How does a nanobody grip a surface where greasy side chains sit next to hydroxyl groups and exposed backbone? The nonpolar parts gain from being covered, while the polar parts need new hydrogen-bond partners once they lose their water. The site here, on an Lrp/AsnC family transcriptional regulator from the TACK group of archaea, poses both demands at once. All structures and changes in binding below come from computation, with nothing measured.

Target sequence: MVEAFIFIVAEPNKIDKVGTEVRKIENVKEAYAVTGEFDIVIKVEAKDFSELSKVVKDKLLNIAGVVKTTTSVVIERY

Starting nanobody: EVQLVESGGGLVQPGGSLRLSCAASGFIYDRDLMSWVRQAPGKGLEWVSYIVEKYNYTNYADSVKGRFTISRDNSKNTLYLQMNSLRAEDTASYYCARFGIYYDGEIVWGQGTLVTVSS

A model of the two together, with the target as the first chain:
């Protein structure tokens, strides 16, 4: 089981659409629009890194309005 | 472009040891996950271990904890897997893999090296 936070840059006029679409993905457990250098932050769970890669490549990047993603894998919970 | 080349596989008896190497060419960020992944005959992929250089963090699958050690030599841009107390169940093709946080989920794979554990 792998957990990650994925930071998404969206086209300015597509932030709400991207937020709505990412919530439809089963792996996405939490989704937030945020201020700062990223527009949307999601928490995802995957069986392994191969599934995590597919979530990003095959699902997130195929959503109209997604510009780029940064994936931060959780290594420790406090 | 990053390329990964594994070596060090071979035939070994149960209880034996092997050390796998993965030579990387190209730039690897210190926050990327450098991993060893194996595929036993007729089975799916199993992520065996990974290391994240920035945090000096290592992770192991339960099936190999206490027997395998992942390490990295940054001066040689080389990843290692020391495999001790090998079992027949460890027989697999072993792949080096890079999961990069800035590469939109992309995994770079090596070609693999075969480890056979048999009497």
């Amino acid at each position: 089981m792998v957990e990650a936070f994925i930071f998404i840059v969206a086209e300015p006029n597509k932030i709400d659409k991207v937020g709505t679409e990412v919530r439809k993905i089963e792996n996405v457990k939490e989704a937030y629009a945020v201020t700062g250098e990223f527009d949307i932050v999601i928490k995802v769970e995957a069986k392994d890194f191969s599934e995590l890669s597919k979530v990003v490549k095959d699902k997130l990047l195929n959503i109209a309005g997604v510009v780029k993603t940064t994936t931060s894998v959780v290594i420790e919970r406090y | 472009e990053v390329q990964l080349v594994e070596s060090g596989g071979g035939l070994v008896q149960p209880g034996g040891s092997l050390r796998l190497s993965c030579a990387a060419s190209g730039f690897i960020y210190d926050r990327d996950l450098m991993s060893w992944v194996r595929q036993a005959p007729g089975k799916g992929l199993e992520w065996v271990s990974y290391i994240v250089e920035k945090y000096n963090y290592t992770n192991y699958a339960d099936s190999v904890k206490g027997r395998f050690t992942i390490s990295r030599d940054n001066s040689k841009n080389t990843l290692y897997l020391q495999m001790n107390s090998l079992r027949a169940e460890d027989t697999a093709s072993y792949y080096c893999a890079r999961f990069g946080i800035y590469y939109d989920g992309e995994i770079v794979w090596g070609q693999g090296t075969l480890v056979t554990v048999s009497s």

Residues are numbered sequentially along each chain, without an antibody numbering scheme. At the start, the binder's CDR3 lies between a helical face of the target (F49, L52, S53) and a threonine-rich strand (T69, T70, T71). CDR1, CDR2 and the binder's framework residue W47 gather around target F49, and CDR2 also reaches I75 in a target loop. Each round makes one or more replacements in the template, meaning the best binder design so far.

Round 1. What does G105A do in CDR3, where the glycine backbone hydrogen-bonds to target S53?

Prediction: The effect is neutral, and the template stays. Alanine keeps the backbone bond and adds a methyl group against target V56, while binder W47 loses its hydrogen bond to target S50. The gain and loss may offset each other.

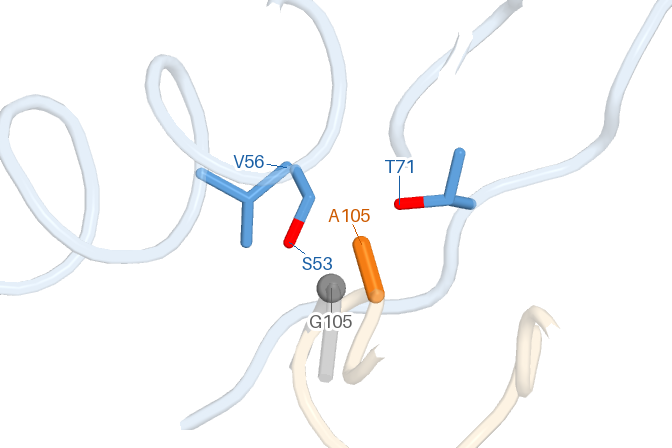
G105A near target S53, V56 and T71, with the old side chain gray, the new one orange and target residues blue. These views use one predicted model apiece and draw its polar contacts as dashes; only those that persist from model to model count as bonds in the text.

Round 2. Binder Y57 in CDR2 rests on target I75 and hydrogen-bonds to its backbone. What follows from Y57M?

Prediction: The effect is strongly negative, and the variant has no reliably modelled position on the target. Methionine is nonpolar, but its flexible chain may be a poor substitute for a broad ring over an isoleucine.

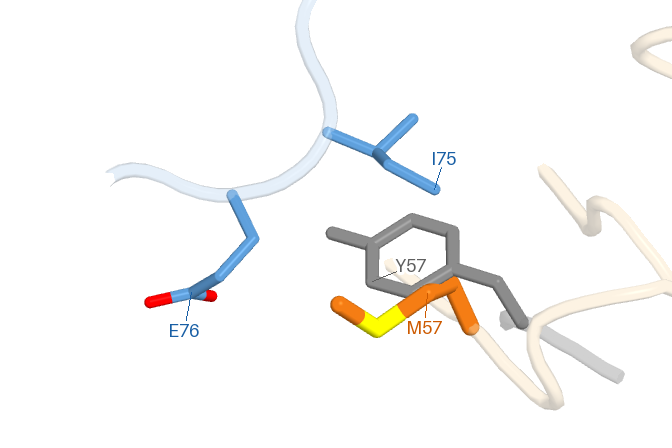
Y57M beside target I75 and E76.

Round 3. How does L33R fare in CDR1, where leucine touches target F49 and V73?

Prediction: This replacement has a large negative effect. No dependable complex emerges, plausibly because a long, charged side chain is costly to bury against this nonpolar patch.

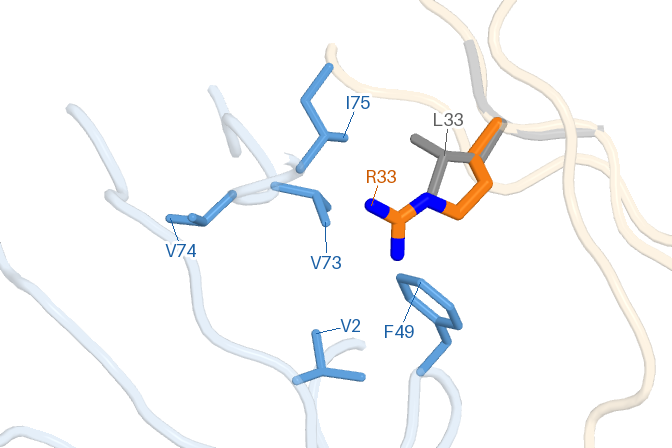
L33R, overlaid on the template's pose, near target F49, V73 and I75.

Round 4. In CDR2, binder Y50 lies against target F49. What happens when Y50F removes its hydroxyl?

Prediction: The effect is about neutral, so the template keeps tyrosine. Phenylalanine meets target F49 too, suggesting that the hydroxyl contributes little.

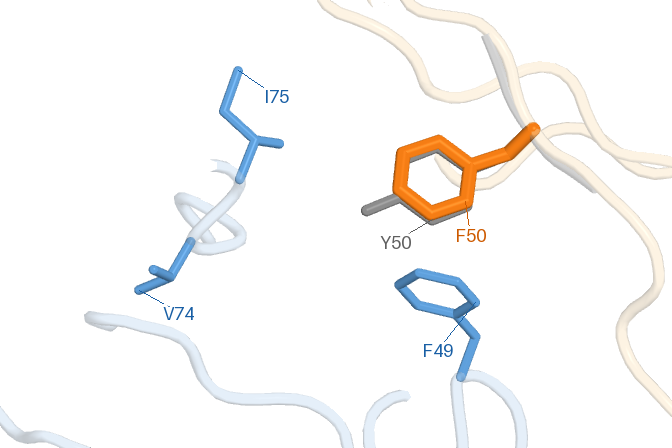
Y50F with target F49, V74 and I75.

Round 5. What if the same tyrosine against target F49 undergoes Y50R instead?

Prediction: The result is sharply negative, and the binder cannot be placed with confidence. Arginine can stack on aromatic rings, but here the loss of a ring and the burial of a charge probably outweigh that benefit.

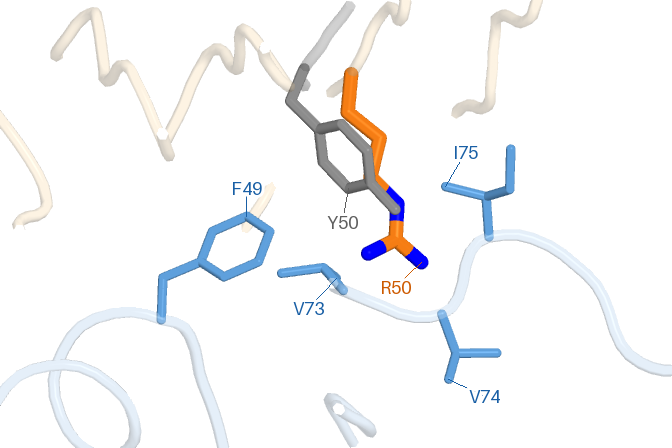
Y50R near target F49, V73, V74 and I75.

Round 6. What comes of combining L33W, Y55L, D104S and I107T? Binder L33 touches target F49 and V73, and Y55 in CDR2 touches target I75. In CDR3, D104 meets target L61 and hydrogen-bonds to the backbone and side chain of target T69, while I107 rests on target S53.

Prediction: Together they have a strongly negative effect and leave the binding geometry uncertain. Tryptophan may crowd the nonpolar patch and serine may fall short of the strand, but no single replacement can be blamed.

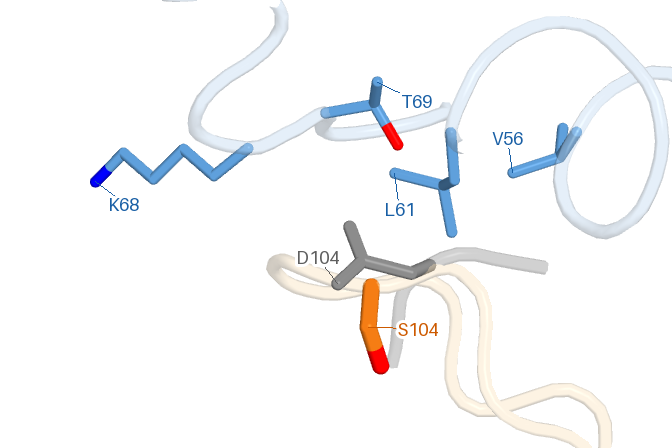
D104S among target V56, L61, K68 and T69.

Round 7. What comes of combining L33P, I101V, D104N and G105A? Binder L33 touches target F49 and V73, and I101 in CDR3 lies on target T71, with a hydrogen bond between their backbones. Binder D104 engages target L61 and T69, and G105 bonds to target S53.

Prediction: The effect is positive, and all four replacements enter the template. Proline still touches target F49, though no longer V73. Valine and asparagine preserve their predecessors' contacts, and alanine keeps its backbone bond while nestling against target S53 and V56. Binder I107 now reaches target F49, W47 trades its hydrogen bond with target S50 for packing, and Y57 loses its bond to the target I75 backbone.

A neutral amide may be easier than a carboxylate to bury beside target L61, and proline may stiffen CDR1. Neither idea is tested separately, and G105A alone is neutral in round 1, so the credit belongs to the set.

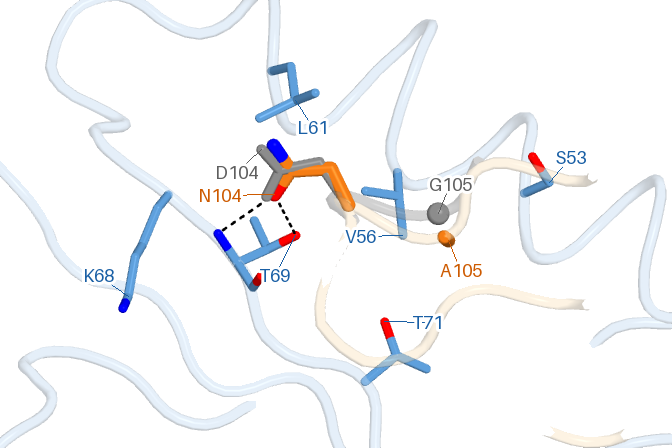
D104N and G105A with target S53, V56, L61 and T69.

Round 8. Binder Y102 in CDR3 leans on target T70. How does the larger ring of Y102W fare?

Prediction: Its effect is negative. Tryptophan still meets target T70, but neighbouring binder V101 loses its packing against target T71. The extra bulk may disturb how the loop sits along the strand.

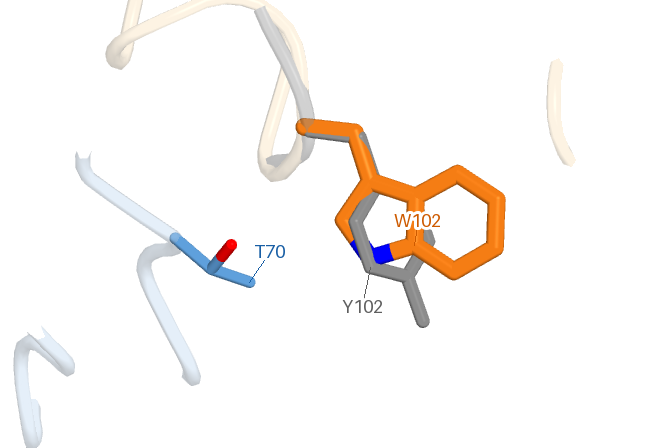
Y102W beside target T70.

Round 9. What do P33L, F99T, Y102I and I107Y do together? Binder P33 touches target F49, Y102 touches target T70, and I107 touches target F49 and S53. Binder F99 in CDR3 spans target F49, L52, S53, T71 and V73.

Prediction: A large negative effect follows, with no trustworthy arrangement of the two chains. Threonine could leave a gap where phenylalanine bridges helix and strand, though the other replacements may share the responsibility.

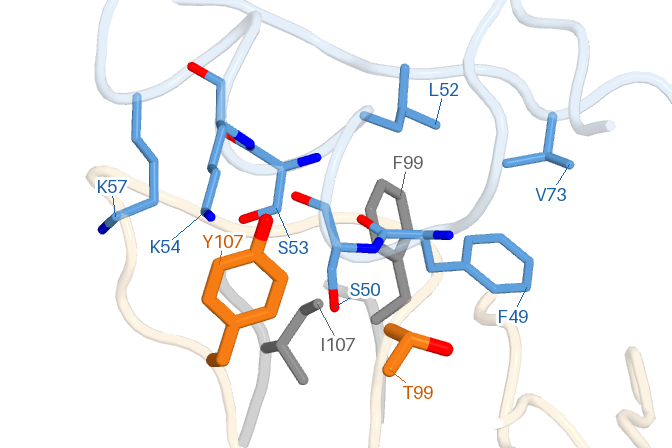
F99T and I107Y, overlaid on the template's pose, near target F49, L52, S53 and V73.

Round 10. Binder Y103 in CDR3 makes no lasting contact with the target. What is the effect of Y103D?

Prediction: It is positive, and D103 joins the template. Aspartate makes no lasting contact either, so the contacts do not explain the gain. An influence on loop shape or overall charge is possible.

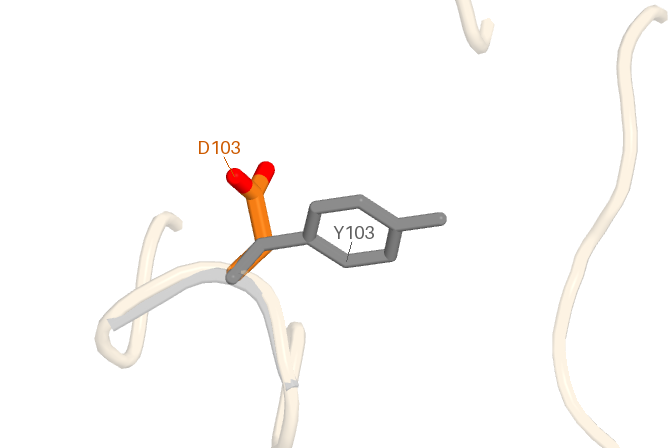
Y103D, with no target residue near enough to be drawn.

Round 11. Binder Y29 in CDR1 also lacks a consistent partner on the target. What does Y29S do?

Prediction: The replacement has a positive effect and is carried into the template. Serine likewise stays clear of the target. A small polar residue may suit this part of the loop, but the interface offers no direct explanation.

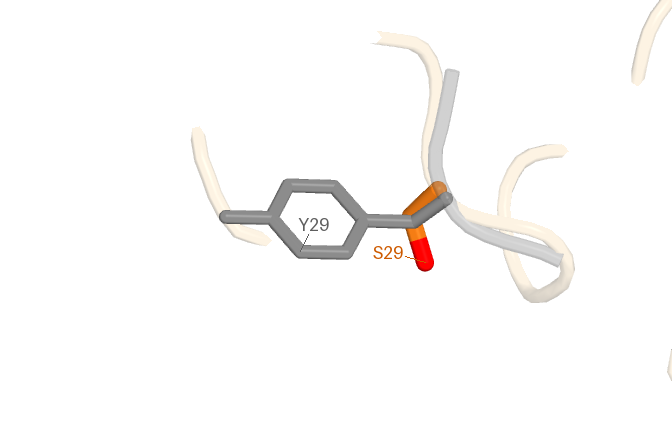
Y29S, with no target residue within drawing range.

Round 12. How do N56S, F99L, N104D and E106D fare as a group? Binder N56 in CDR2 has no regular target contact, and E106 in CDR3 only grazes target S53 and K57. Binder F99 sits among target F49, L52, S53 and T71, and N104 engages target L61 and T69.

Prediction: The effect is strongly negative, and the model settles on no clear binding mode. Losing the ring at binder position 99 and restoring a charge beside target L61 are plausible causes, although this round cannot separate them from the rest.

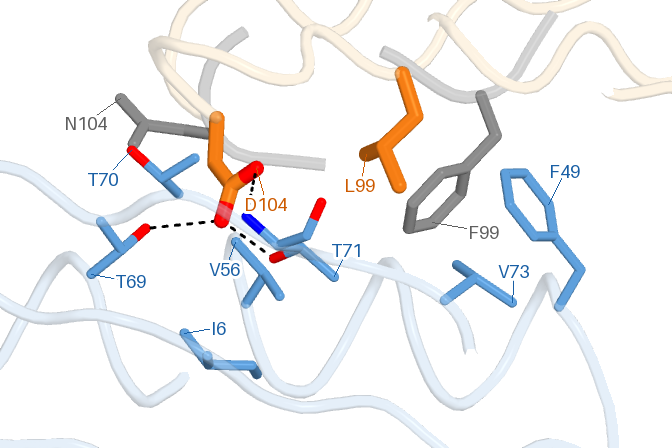
N104D and F99L with target F49, V56, T69 and T71.

Round 13. Binder V101 lies on target T71 and pairs with its backbone. What follows from V101L?

Prediction: The effect is negative, even though leucine keeps both interactions. Valine and the original isoleucine branch at the beta carbon, which favors an extended backbone, so leucine may hold the strand-like shape less well.

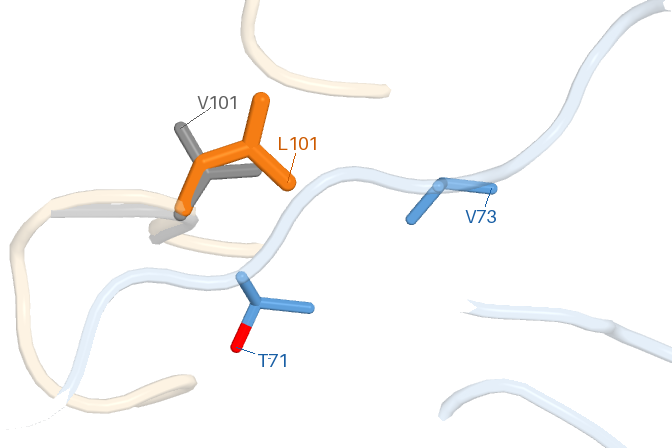
V101L next to target T71 and V73.

Round 14. Binder Y57 now rests on target I75 without a hydrogen bond. What does Y57L do?

Prediction: Leucine has a negative effect, although it still touches target I75. Taken with the methionine of round 2, this suggests that a flat ring covers the spot better than an aliphatic chain does.

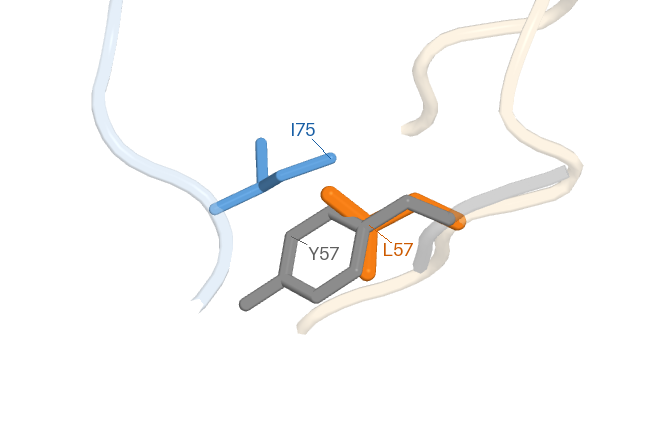
Y57L beside target I75.

Round 15. What happens with Y50F, Y55A, Y102M and E106S? The three tyrosines touch target F49, I75 and T70, respectively, and the glutamate brushes target S53 and K57.

Prediction: The combined effect is strongly negative. Binder F50 and S106 behave much like their predecessors, but A55 hardly reaches target I75, M102 only skims target K68 and T70, and W47 loses target S50. Since Y50F is neutral on an earlier template, thinner packing at binder positions 55 and 102 is the likelier cause.

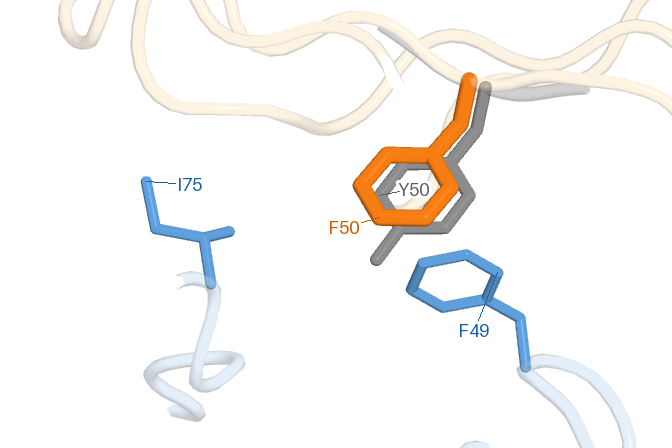
Y50F with target F49 and I75.

Round 16. What happens with Y55F, Y57P, A105G and I107V? Both tyrosines rest on target I75, the alanine bonds to target S53 and touches target V56, and the isoleucine meets target F49 and S53.

Prediction: This set has a large negative effect. Binder F55 has no stable contact, P57 and V107 only graze their partners, and G105 keeps its hydrogen bond but loses target V56. Binder W47 also parts from target S50. New contacts from binder P33 to target V73 and from binder V52 to target I75 apparently cannot make up for so much loosened packing.

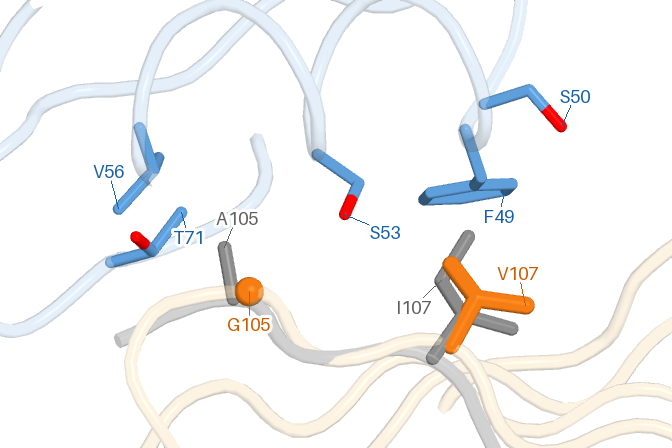
A105G and I107V near target F49, S50, S53 and V56.

Round 17. How does Y50L fare, putting a branched aliphatic chain where tyrosine meets target F49?

Prediction: The effect is steeply negative. Leucine still touches target F49, and binder F99 even gains target V73. With phenylalanine tolerated and both leucine and arginine disfavored, binder position 50 appears to need an aromatic ring.

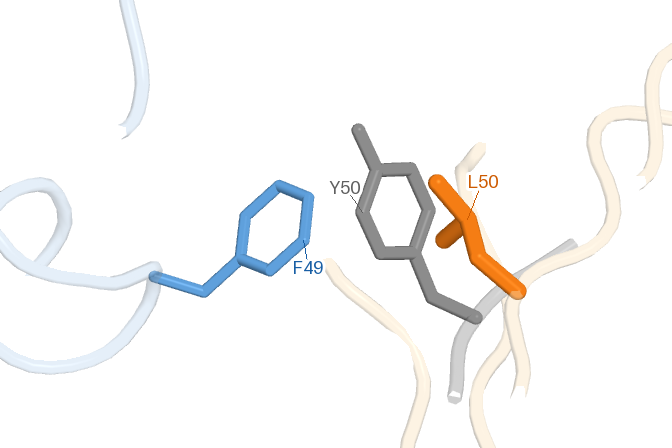
Y50L beside target F49.

Round 18. Binder F99 contacts target F49, L52, S53 and T71. What does F99M do on its own?

Prediction: Its effect is negative. Methionine retains target F49 and L52 but gives up S53 and T71. The slimmer side chain seems unable to fill the space between helix and strand.

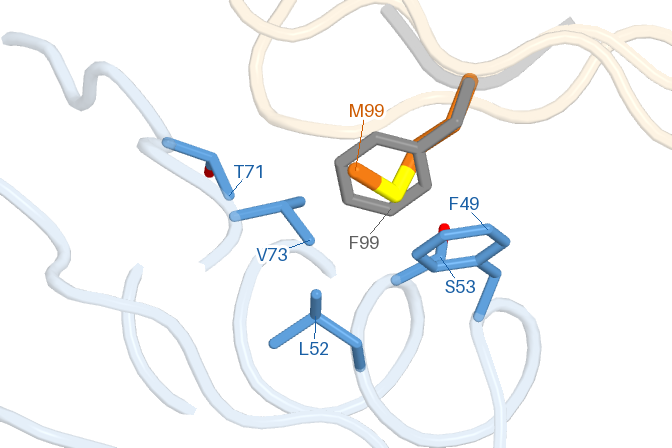
F99M among target F49, L52, S53, T71 and V73.

Round 19. What results from Y50E, Y55F, Y102T and E106T? The tyrosines lie on target F49, I75 and T70, respectively, while the glutamate lightly touches target S53 and K57.

Prediction: The overall effect is strongly negative. Binder E50 and T102 scarcely reach their partners, and W47 loses target D48, F49 and S50. Binder F55 keeps target I75, T106 gains a hydrogen bond to target K57, F99 adds target V73, and I107 adds target S50. A carboxylate beside target F49 may disrupt more than these gains repair, though no replacement is isolated.

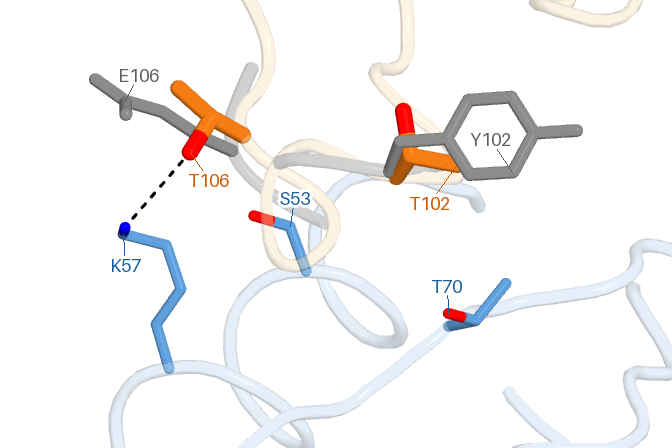
E106T and Y102T with target S53, K57 and T70.

The best design is the template left by round 11, carrying Y29S, L33P, I101V, Y103D, D104N and G105A. Its predicted binding is far better than that of the starting nanobody, and its interface is modelled with confidence.

Final nanobody: EVQLVESGGGLVQPGGSLRLSCAASGFISDRDPMSWVRQAPGKGLEWVSYIVEKYNYTNYADSVKGRFTISRDNSKNTLYLQMNSLRAEDTASYYCARFGVYDNAEIVWGQGTLVTVSS

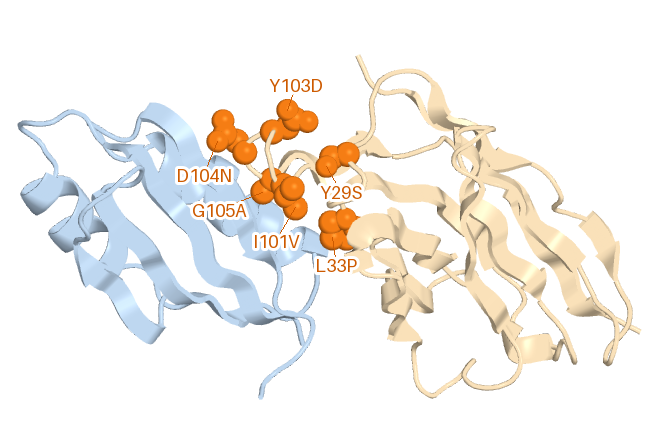
The whole final complex, with the target pale blue, the binder pale orange and side chains that differ from the start as orange spheres.

For this target, the predictions favor a binder that surrounds target F49 with nonpolar side chains, here P33, W47, Y50, F99 and I107. Shape matters as well as greasiness. Binder position 50 takes tyrosine or phenylalanine, position 99 does best with phenylalanine bridging helix and strand, and position 57 prefers tyrosine, which covers target I75 together with binder Y55.

Along the target strand, the favored CDR3 has a beta-branched residue at 101 pairing with the backbone of target T71, tyrosine at 102 over target T70, and asparagine at 104 bonding to target T69. Alanine at 105 fits against target S53 and V56. The support for binder P33, V101, N104 and A105 as improvements is collective, whereas S29 and D103 each help without a steady contact.

The predictions argue against charges next to target F49, aliphatic substitutes for the rings at binder positions 50, 57 and 99, leucine at 101 and tryptophan at 102. Keeping a contact is not enough, since several disfavored side chains still touch the same target residue as the ones they replace.